The target is a phasin domain-containing protein from Microbacteriaceae.

Target sequence: MSNDISLFGGGGALTPPAQPLSAAVSRQLRRDLEQVQVGAHVAIAQVAARHQVQQAELASQTALRAAQEHAQSYLTATALSNTAALVSQAKSHAKVTPEAGPFLEAIVTGYVQGTVQRLNKGL

Starting minibinder sequence: MSEEEEELIERIEEKFDEFFDENPELLEEIIELEAELAEDPDDEDFEEKKEEAQELKQEFMKKLFKLFSKLMKMVGEYLEEEEEEED

In silico complex, binder last:
Amino acid sequence: MSNDISLFGGGGALTPPAQPLSAAVSRQLRRDLEQVQVGAHVAIAQVAARHQVQQAELASQTALRAAQEHAQSYLTATALSNTAALVSQAKSHAKVTPEAGPFLEAIVTGYVQGTVQRLNKGL
Amino acid sequence: MSEEEEELIERIEEKFDEFFDENPELLEEIIELEAELAEDPDDEDFEEKKEEAQELKQEFMKKLFKLFSKLMKMVGEYLEEEEEEED
Repeated sequence: MSNDISLFGGGGALTPPAQPLSAAVSRQLRRDLEQVQVGAHVAIAQVAARHQVQQAELASQTALRAAQEHAQSYLTATALSNTAALVSQAKSHAKVTPEAGPFLEAIVTGYVQGTVQRLNKGL
Repeated sequence: MSEEEEELIERIEEKFDEFFDENPELLEEIIELEAELAEDPDDEDFEEKKEEAQELKQEFMKKLFKLFSKLMKMVGEYLEEEEEEED
């Protein structure tokens, strides 16, 4: 895992002493959820960047184009906020029920994928 | 990962597809209203459109977290079934 040359040492500085397998699984799940959030940030930022390039290429700026860029930026920021809220909830559940991990990842990923698809299409 | 776990993950993914397919008008209406607000801040209906956009955003968030709760209930029921089968 990240930064981890030791058996179950995580990338976090707060790795406890030797511990049961469920604790190691829980730390891995939290890292996995954080990676999903990072991936969401990248995917949403890539959508925003592509739209910015498209708008710049249409150089004959109109009030309509400026309004579309503003709405797009707002919706991108909202999507990031919603993703962070879902990841926070998923992390809380993962601390209590680590065996739900794959399903928590699927839930957050499902929102992110659906949101990115709709932002691409509707923007 | 077991076959049952894979099936549950597929069901979760299907539920998000359904969610977005069942609520396309909310997202599209929010986008349209925000674009109208940015285009014409002197619109006679500006405050009304602003309030409508805020209400639609709140409605979307409510539906999203309602789906999240349903999915967690579905996951919890699956996990309880797995424990019973081991007994």

Every structure and outcome described here is a model's prediction, and none comes from an experiment.

After E5M, the binder is predicted to bind more loosely than the starting design, which remains the incumbent, the best design so far. Glu5, in the binder's first helix, lies against target Phe103. Methionine might seem a natural partner for an aromatic ring, but the candidate has no reliable modelled placement on the target, so its contacts cannot explain the loss.

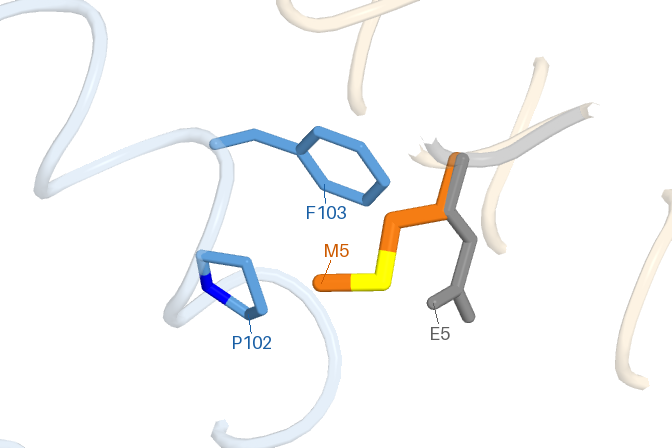
E5M is overlaid on the incumbent's pose near target Pro102 and Phe103, with the old side chain in gray, the new one in orange and target residues in blue. Here and below, any dashes link polar atoms that lie close in one sampled model; the discussion ignores those that don't recur across predictions.

The L71F variant is predicted to bind the target worse than the incumbent. Leu71, in the binder's third helix, touches target Ile107. Phenylalanine keeps the position hydrophobic but adds a larger, rigid ring. The resulting complex is uncertain, and a mismatch of shape is only a plausible explanation.

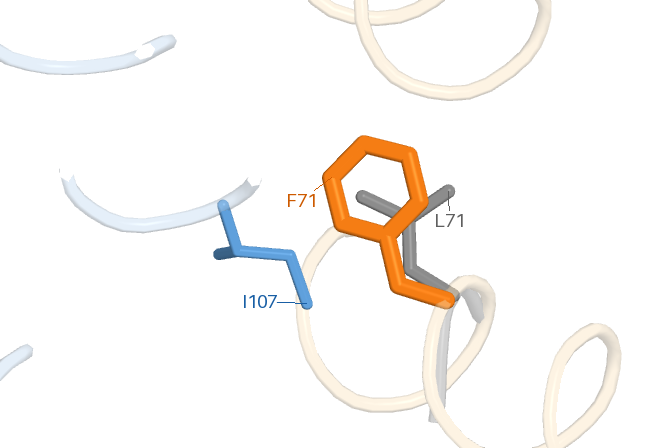
L71F is shown beside target Ile107.

By prediction, I12F leaves the binder holding the target less tightly. Ile12, in the binder's first helix, nestles among target Phe103, Ala106 and Ile107. This nonpolar patch may fit isoleucine too closely to accept a ring, although no dependable structure of the candidate is available to confirm it.

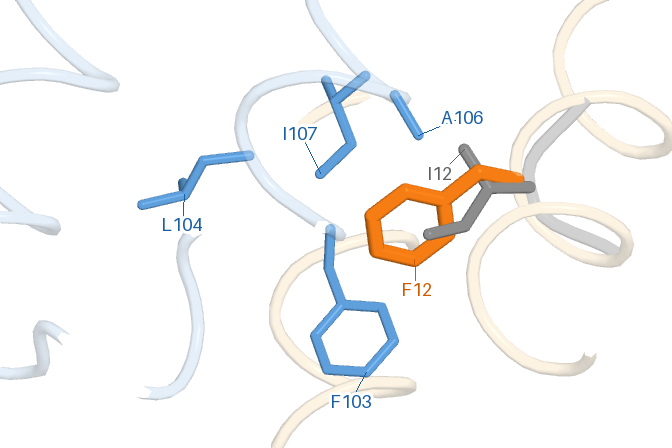
I12F is overlaid on the incumbent's pose among target Phe103, Ala106 and Ile107.

The F20L mutant is expected to bind less avidly than the incumbent. Phe20, further along the binder's first helix, covers target Tyr111, Gly114, Thr115 and Arg118. Because glycine has no side chain, it leaves a shallow hollow on a helix where a flat ring can lie. Leucine may cover that hollow less well, though its own position is unresolved.

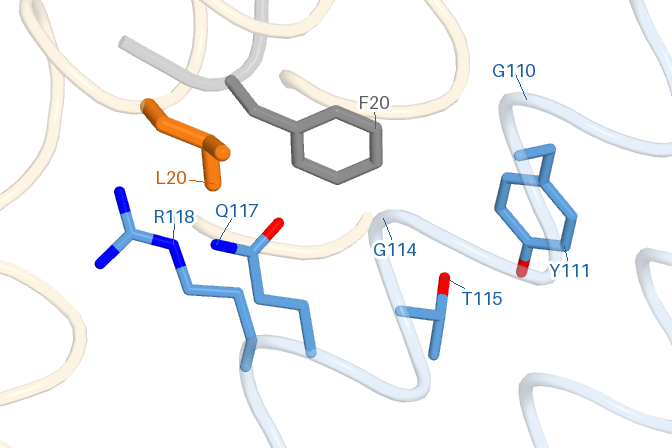
F20L is shown with target Tyr111, Gly114, Thr115 and Arg118.

After F65A, predicted binding is looser. Phe65, in the binder's third helix, rests on target Ala85, Leu86 and Gln89. Alanine cuts the side chain back to a methyl group, presumably giving up buried surface, and the candidate finds no convincing seat on the target.

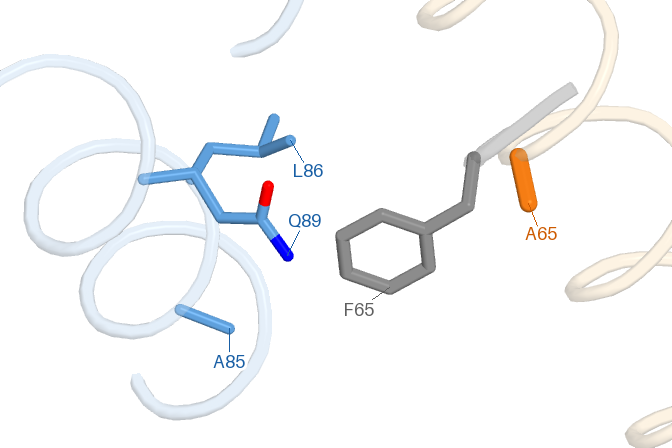
F65A is overlaid on the incumbent's pose beside target Ala85, Leu86 and Gln89.

The I12L variant binds worse in the prediction. Leucine has the same volume as the binder's Ile12 but branches one carbon further from the backbone. Its contacts cannot be assigned with confidence. Taken with I12F, the result suggests that the patch formed by target Phe103, Ala106 and Ile107 selects for shape as well as hydrophobicity.

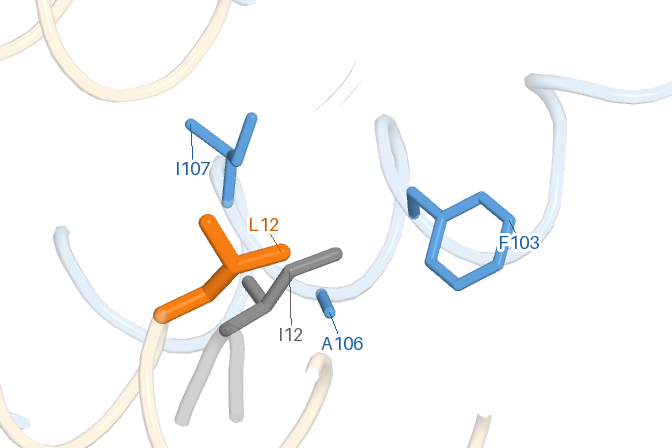
I12L is shown with target Phe103, Ala106 and Ile107.

F20V+A38V is predicted to leave the binder less tightly bound. The first substitution removes the ring lying over target Gly114. The second enlarges Ala38, in the binder's second helix, where it meets target Ala67 and His70. A gap at one site or crowding at the other could be responsible, but the complex is poorly defined and the effects cannot be separated.

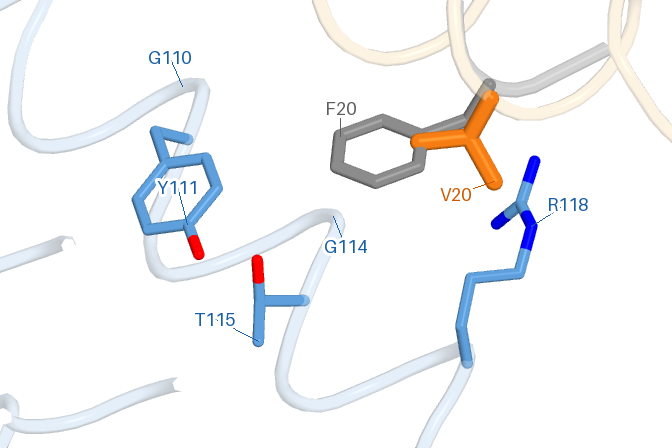
F20V is overlaid on the incumbent's pose near target Tyr111, Gly114 and Arg118.

The V75W mutant is expected to bind less avidly than the incumbent. Val75, in the binder's third helix, contacts target Phe103, a ring already surrounded by binder residues including Leu8, Ile9, Ile12 and Tyr78. There may be too little room for tryptophan in this cluster, though the prediction does not settle where it goes.

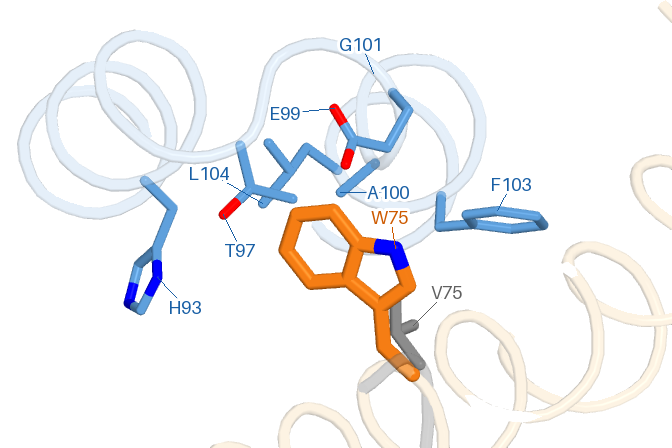
V75W is overlaid on the incumbent's pose near target Ala100, Phe103 and Leu104.

After L71V, the binder is computed to bind more loosely, with no clear docking arrangement. Valine is shorter than the binder's Leu71 and may fail to reach target Ile107. Since the larger phenylalanine also loses here, leucine appears to offer a suitable length and shape.

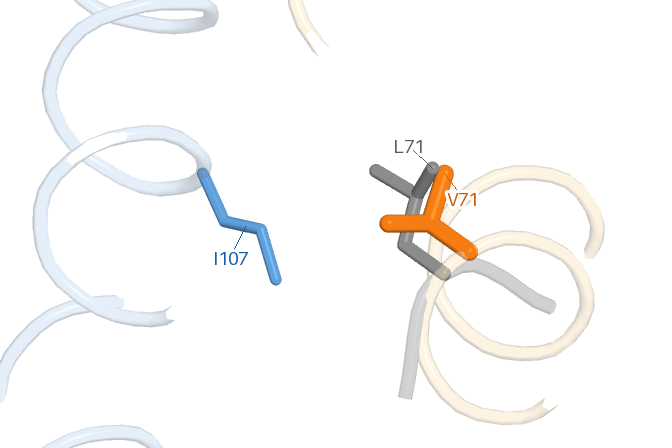
L71V is overlaid on the incumbent's pose beside target Ile107.

The I9S variant is predicted to bind worse. Ile9, in the binder's first helix, lies against target Phe103 and Ala106. A small, polar serine would be a poor cover for these nonpolar side chains. That reading rests on the incumbent's contacts, since the candidate's are uncertain.

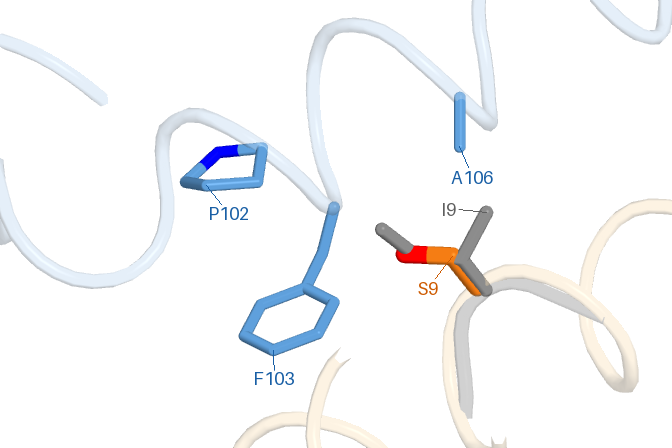
I9S is overlaid on the incumbent's pose near target Pro102, Phe103 and Ala106.

As modelled, D17E+L79Y leaves the binder gripping the target less tightly. Asp17, in the binder's first helix, has no consistent target partner, while Leu79, in the third, touches target Glu99 and Ala100. Its place at the interface makes position 79 the more obvious suspect, but without a trustworthy complex or either substitution alone, the cause stays open.

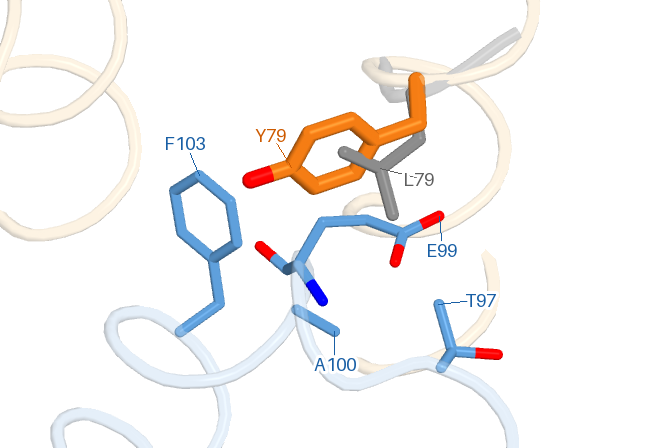
L79Y is overlaid on the incumbent's pose near target Thr97, Glu99 and Ala100.

The F20I+E39V mutant is expected to bind less avidly than the incumbent. Isoleucine replaces the binder's ring over target Gly114, and valine replaces Glu39, a second-helix residue that only grazes target Leu64 and Ala67. The loss agrees with the earlier replacements of Phe20, but the binding geometry is unresolved and E39V may contribute.

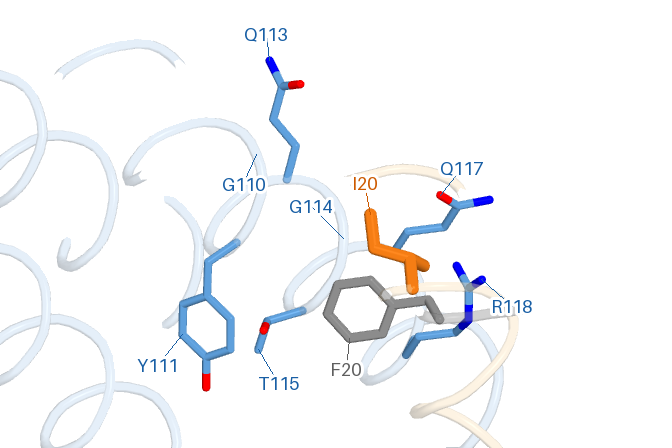
F20I is overlaid on the incumbent's pose near target Tyr111, Gly114 and Arg118.

After F20N+F65M, the binder is predicted to bind more loosely. It gives up both the ring beside target Tyr111 and Gly114 and the ring beside target Ala85, Leu86 and Gln89. Polar asparagine and flexible methionine may each be a poor replacement for a broad nonpolar face. Neither can be located reliably on the target or blamed individually.

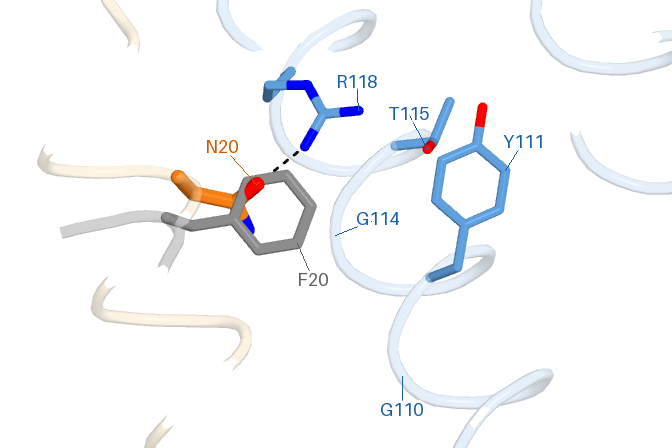
F20N is shown with target Tyr111, Gly114, Thr115 and Arg118.

The D21E+E39V variant is computed to bind worse, and its orientation on the target is doubtful. Asp21, in the binder's first helix, forms a salt bridge with target Arg118. Glutamate retains the charge but adds a methylene group, which could misalign the pair. However, E39V, near target Leu64 and Ala67, has now appeared in two losing candidates and could also be the cause.

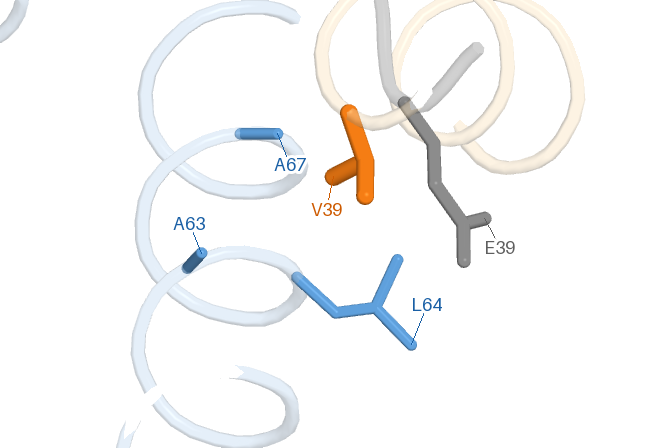
E39V is shown with target Ala63, Leu64 and Ala67.

By prediction, F20Y leaves the binder less tightly attached. Tyrosine preserves the ring of binder Phe20 and adds only a hydroxyl, yet no well-defined complex emerges. The site around target Tyr111, Gly114 and Thr115 may lack room or a hydrogen-bond partner for that group. Together with F20L, this points to a preference for a side chain that is both flat and nonpolar.

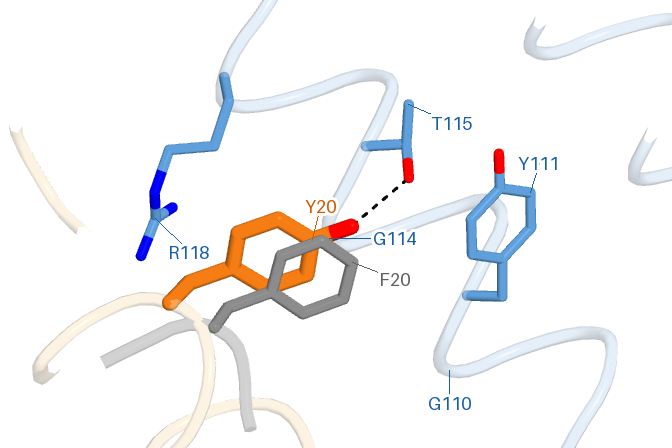
F20Y is shown with target Tyr111, Gly114, Thr115 and Arg118.

The L71F+L79H mutant is expected to bind less avidly than the incumbent. Both leucines belong to the binder's third helix, with Leu71 against target Ile107 and Leu79 against target Glu99 and Ala100. L71F already loses alone, and the new contacts are indeterminate, so the result says little about histidine at position 79.

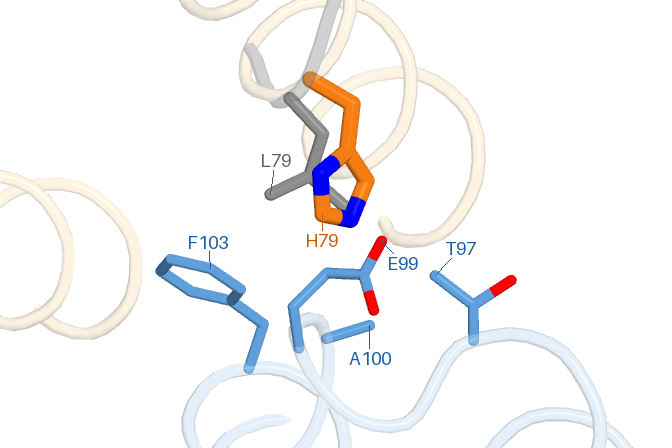
L79H is overlaid on the incumbent's pose near target Thr97, Glu99 and Ala100.

After E34T, the binder is predicted to bind tighter, and this candidate becomes the incumbent. Glu34, in the binder's second helix, lies against target Ala71 and Tyr74, whereas Thr34 meets target His70 and Ala71. A short, uncharged side chain may be easier to bury against alanine than a glutamate is.

The surrounding contacts shift too. Binder Ile30 now touches target Tyr74, and binder Lys57 exchanges its hydrogen bond to that tyrosine for packing against target Thr78. Binder Phe65 loses contact with target Leu86. A design can therefore improve overall while giving up a hydrogen bond.

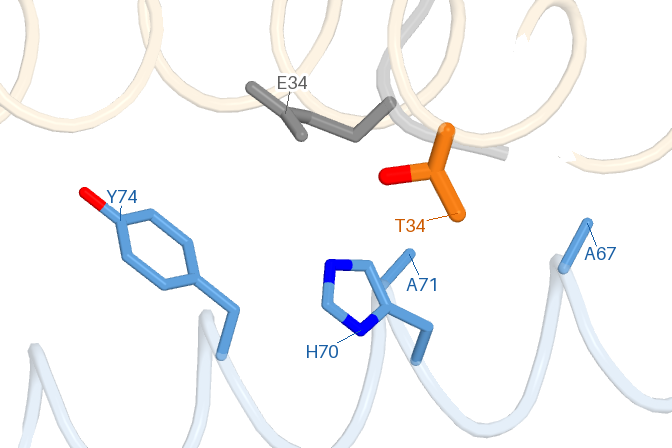
E34T is shown with target Ala67, His70, Ala71 and Tyr74.

The E5Q+G76Y variant is predicted to bind better than the E34T incumbent, and both substitutions are carried forward. Binder Gln5 keeps the contact with target Phe103 while shedding a negative charge. Gly76, in the binder's third helix, has no steady partner, but Tyr76 reaches target His93 and Thr97 and forms a hydrogen bond to the histidine. Elsewhere, binder Phe65 regains target Leu86, binder Val75 picks up target Ala100, and binder Ile30 parts from target Tyr74.

The tyrosine offers an attractive explanation, since it adds contact surface and replaces a residue that tends to destabilize helices. The substitutions arrive together, however, so neither can be given the credit.

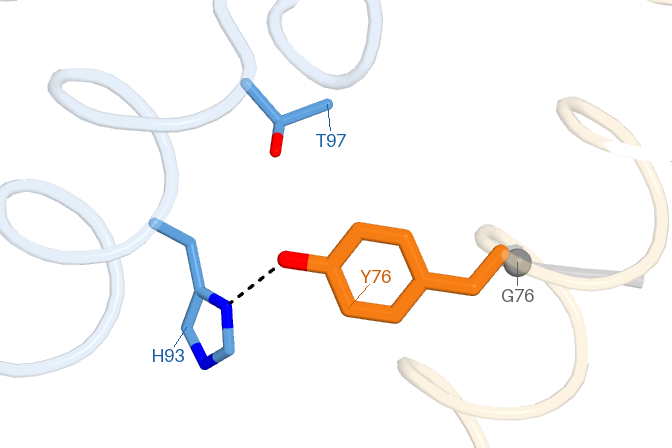
G76Y is shown with target His93 and Thr97.

As modelled, I31Y leaves the binder holding the target far more tightly than the incumbent does, and the substitution is kept. Ile31, in the binder's second helix, touches target Leu75. Tyr31 retains that contact and extends to target Gln68, Ala71 and Leu123, the last of these in a loop. The large gain plausibly comes from the ring filling space that isoleucine cannot reach, bridging a target helix and that loop.

Binder Ile30 and Lys57 also settle against target Tyr74. Binder Leu64 takes over from binder Met61 in contacting target Asn82, and binder Leu27 loses its contact with target Arg118.

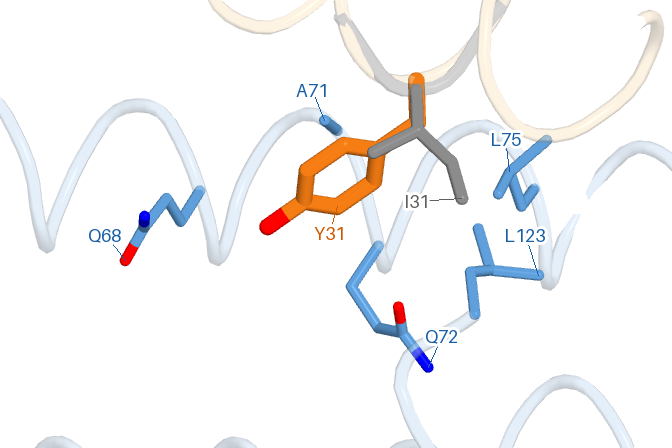
I31Y is shown with target Gln68, Ala71, Gln72, Leu75 and Leu123.

The best design overall is E5Q+I31Y+E34T+G76Y. It is predicted to bind far better than the starting design, and its interface is modelled with confidence.

Final sequence: MSEEQEELIERIEEKFDEFFDENPELLEEIYELTAELAEDPDDEDFEEKKEEAQELKQEFMKKLFKLFSKLMKMVYEYLEEEEEEED

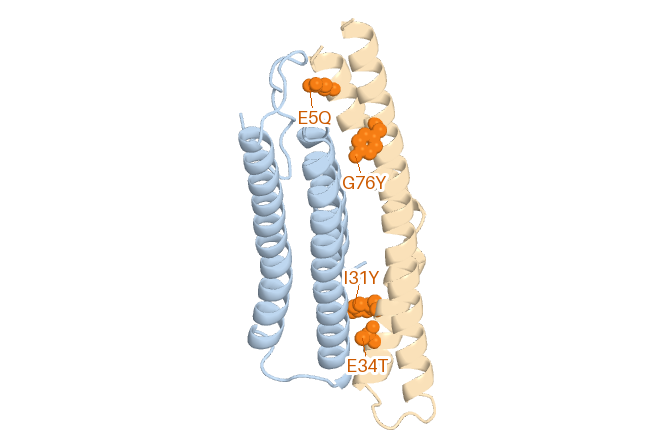
The whole final complex is shown with the target in pale blue, the binder in pale orange and the side chains that differ from the start as orange spheres.

For this target, the predictions favor a long, mostly hydrophobic binding face whose core is matched closely in shape. Binder Ile9, Ile12, Leu71 and Val75 supply aliphatic side chains around target Phe103, Ala106 and Ile107. Binder Phe20 lays a nonpolar ring over target Gly114, and binder Phe65 covers target Ala85, Leu86 and Gln89. Binder Phe16 and Phe68 and the salt bridge from binder Asp21 to target Arg118 also persist, although their individual contributions are untested.

The predicted gains come from building around that core. They favor a tyrosine at binder position 31 above all, along with a small, neutral threonine at 34 and the combination of glutamine at 5 with tyrosine at 76. They disfavor bulky rings at binder positions 12, 71 and 75, smaller side chains at 9, 65 and 71, methionine at 5, and every tested candidate that replaces Phe20. Within the core, even substitutions as conservative as I12L and F20Y are predicted to weaken binding.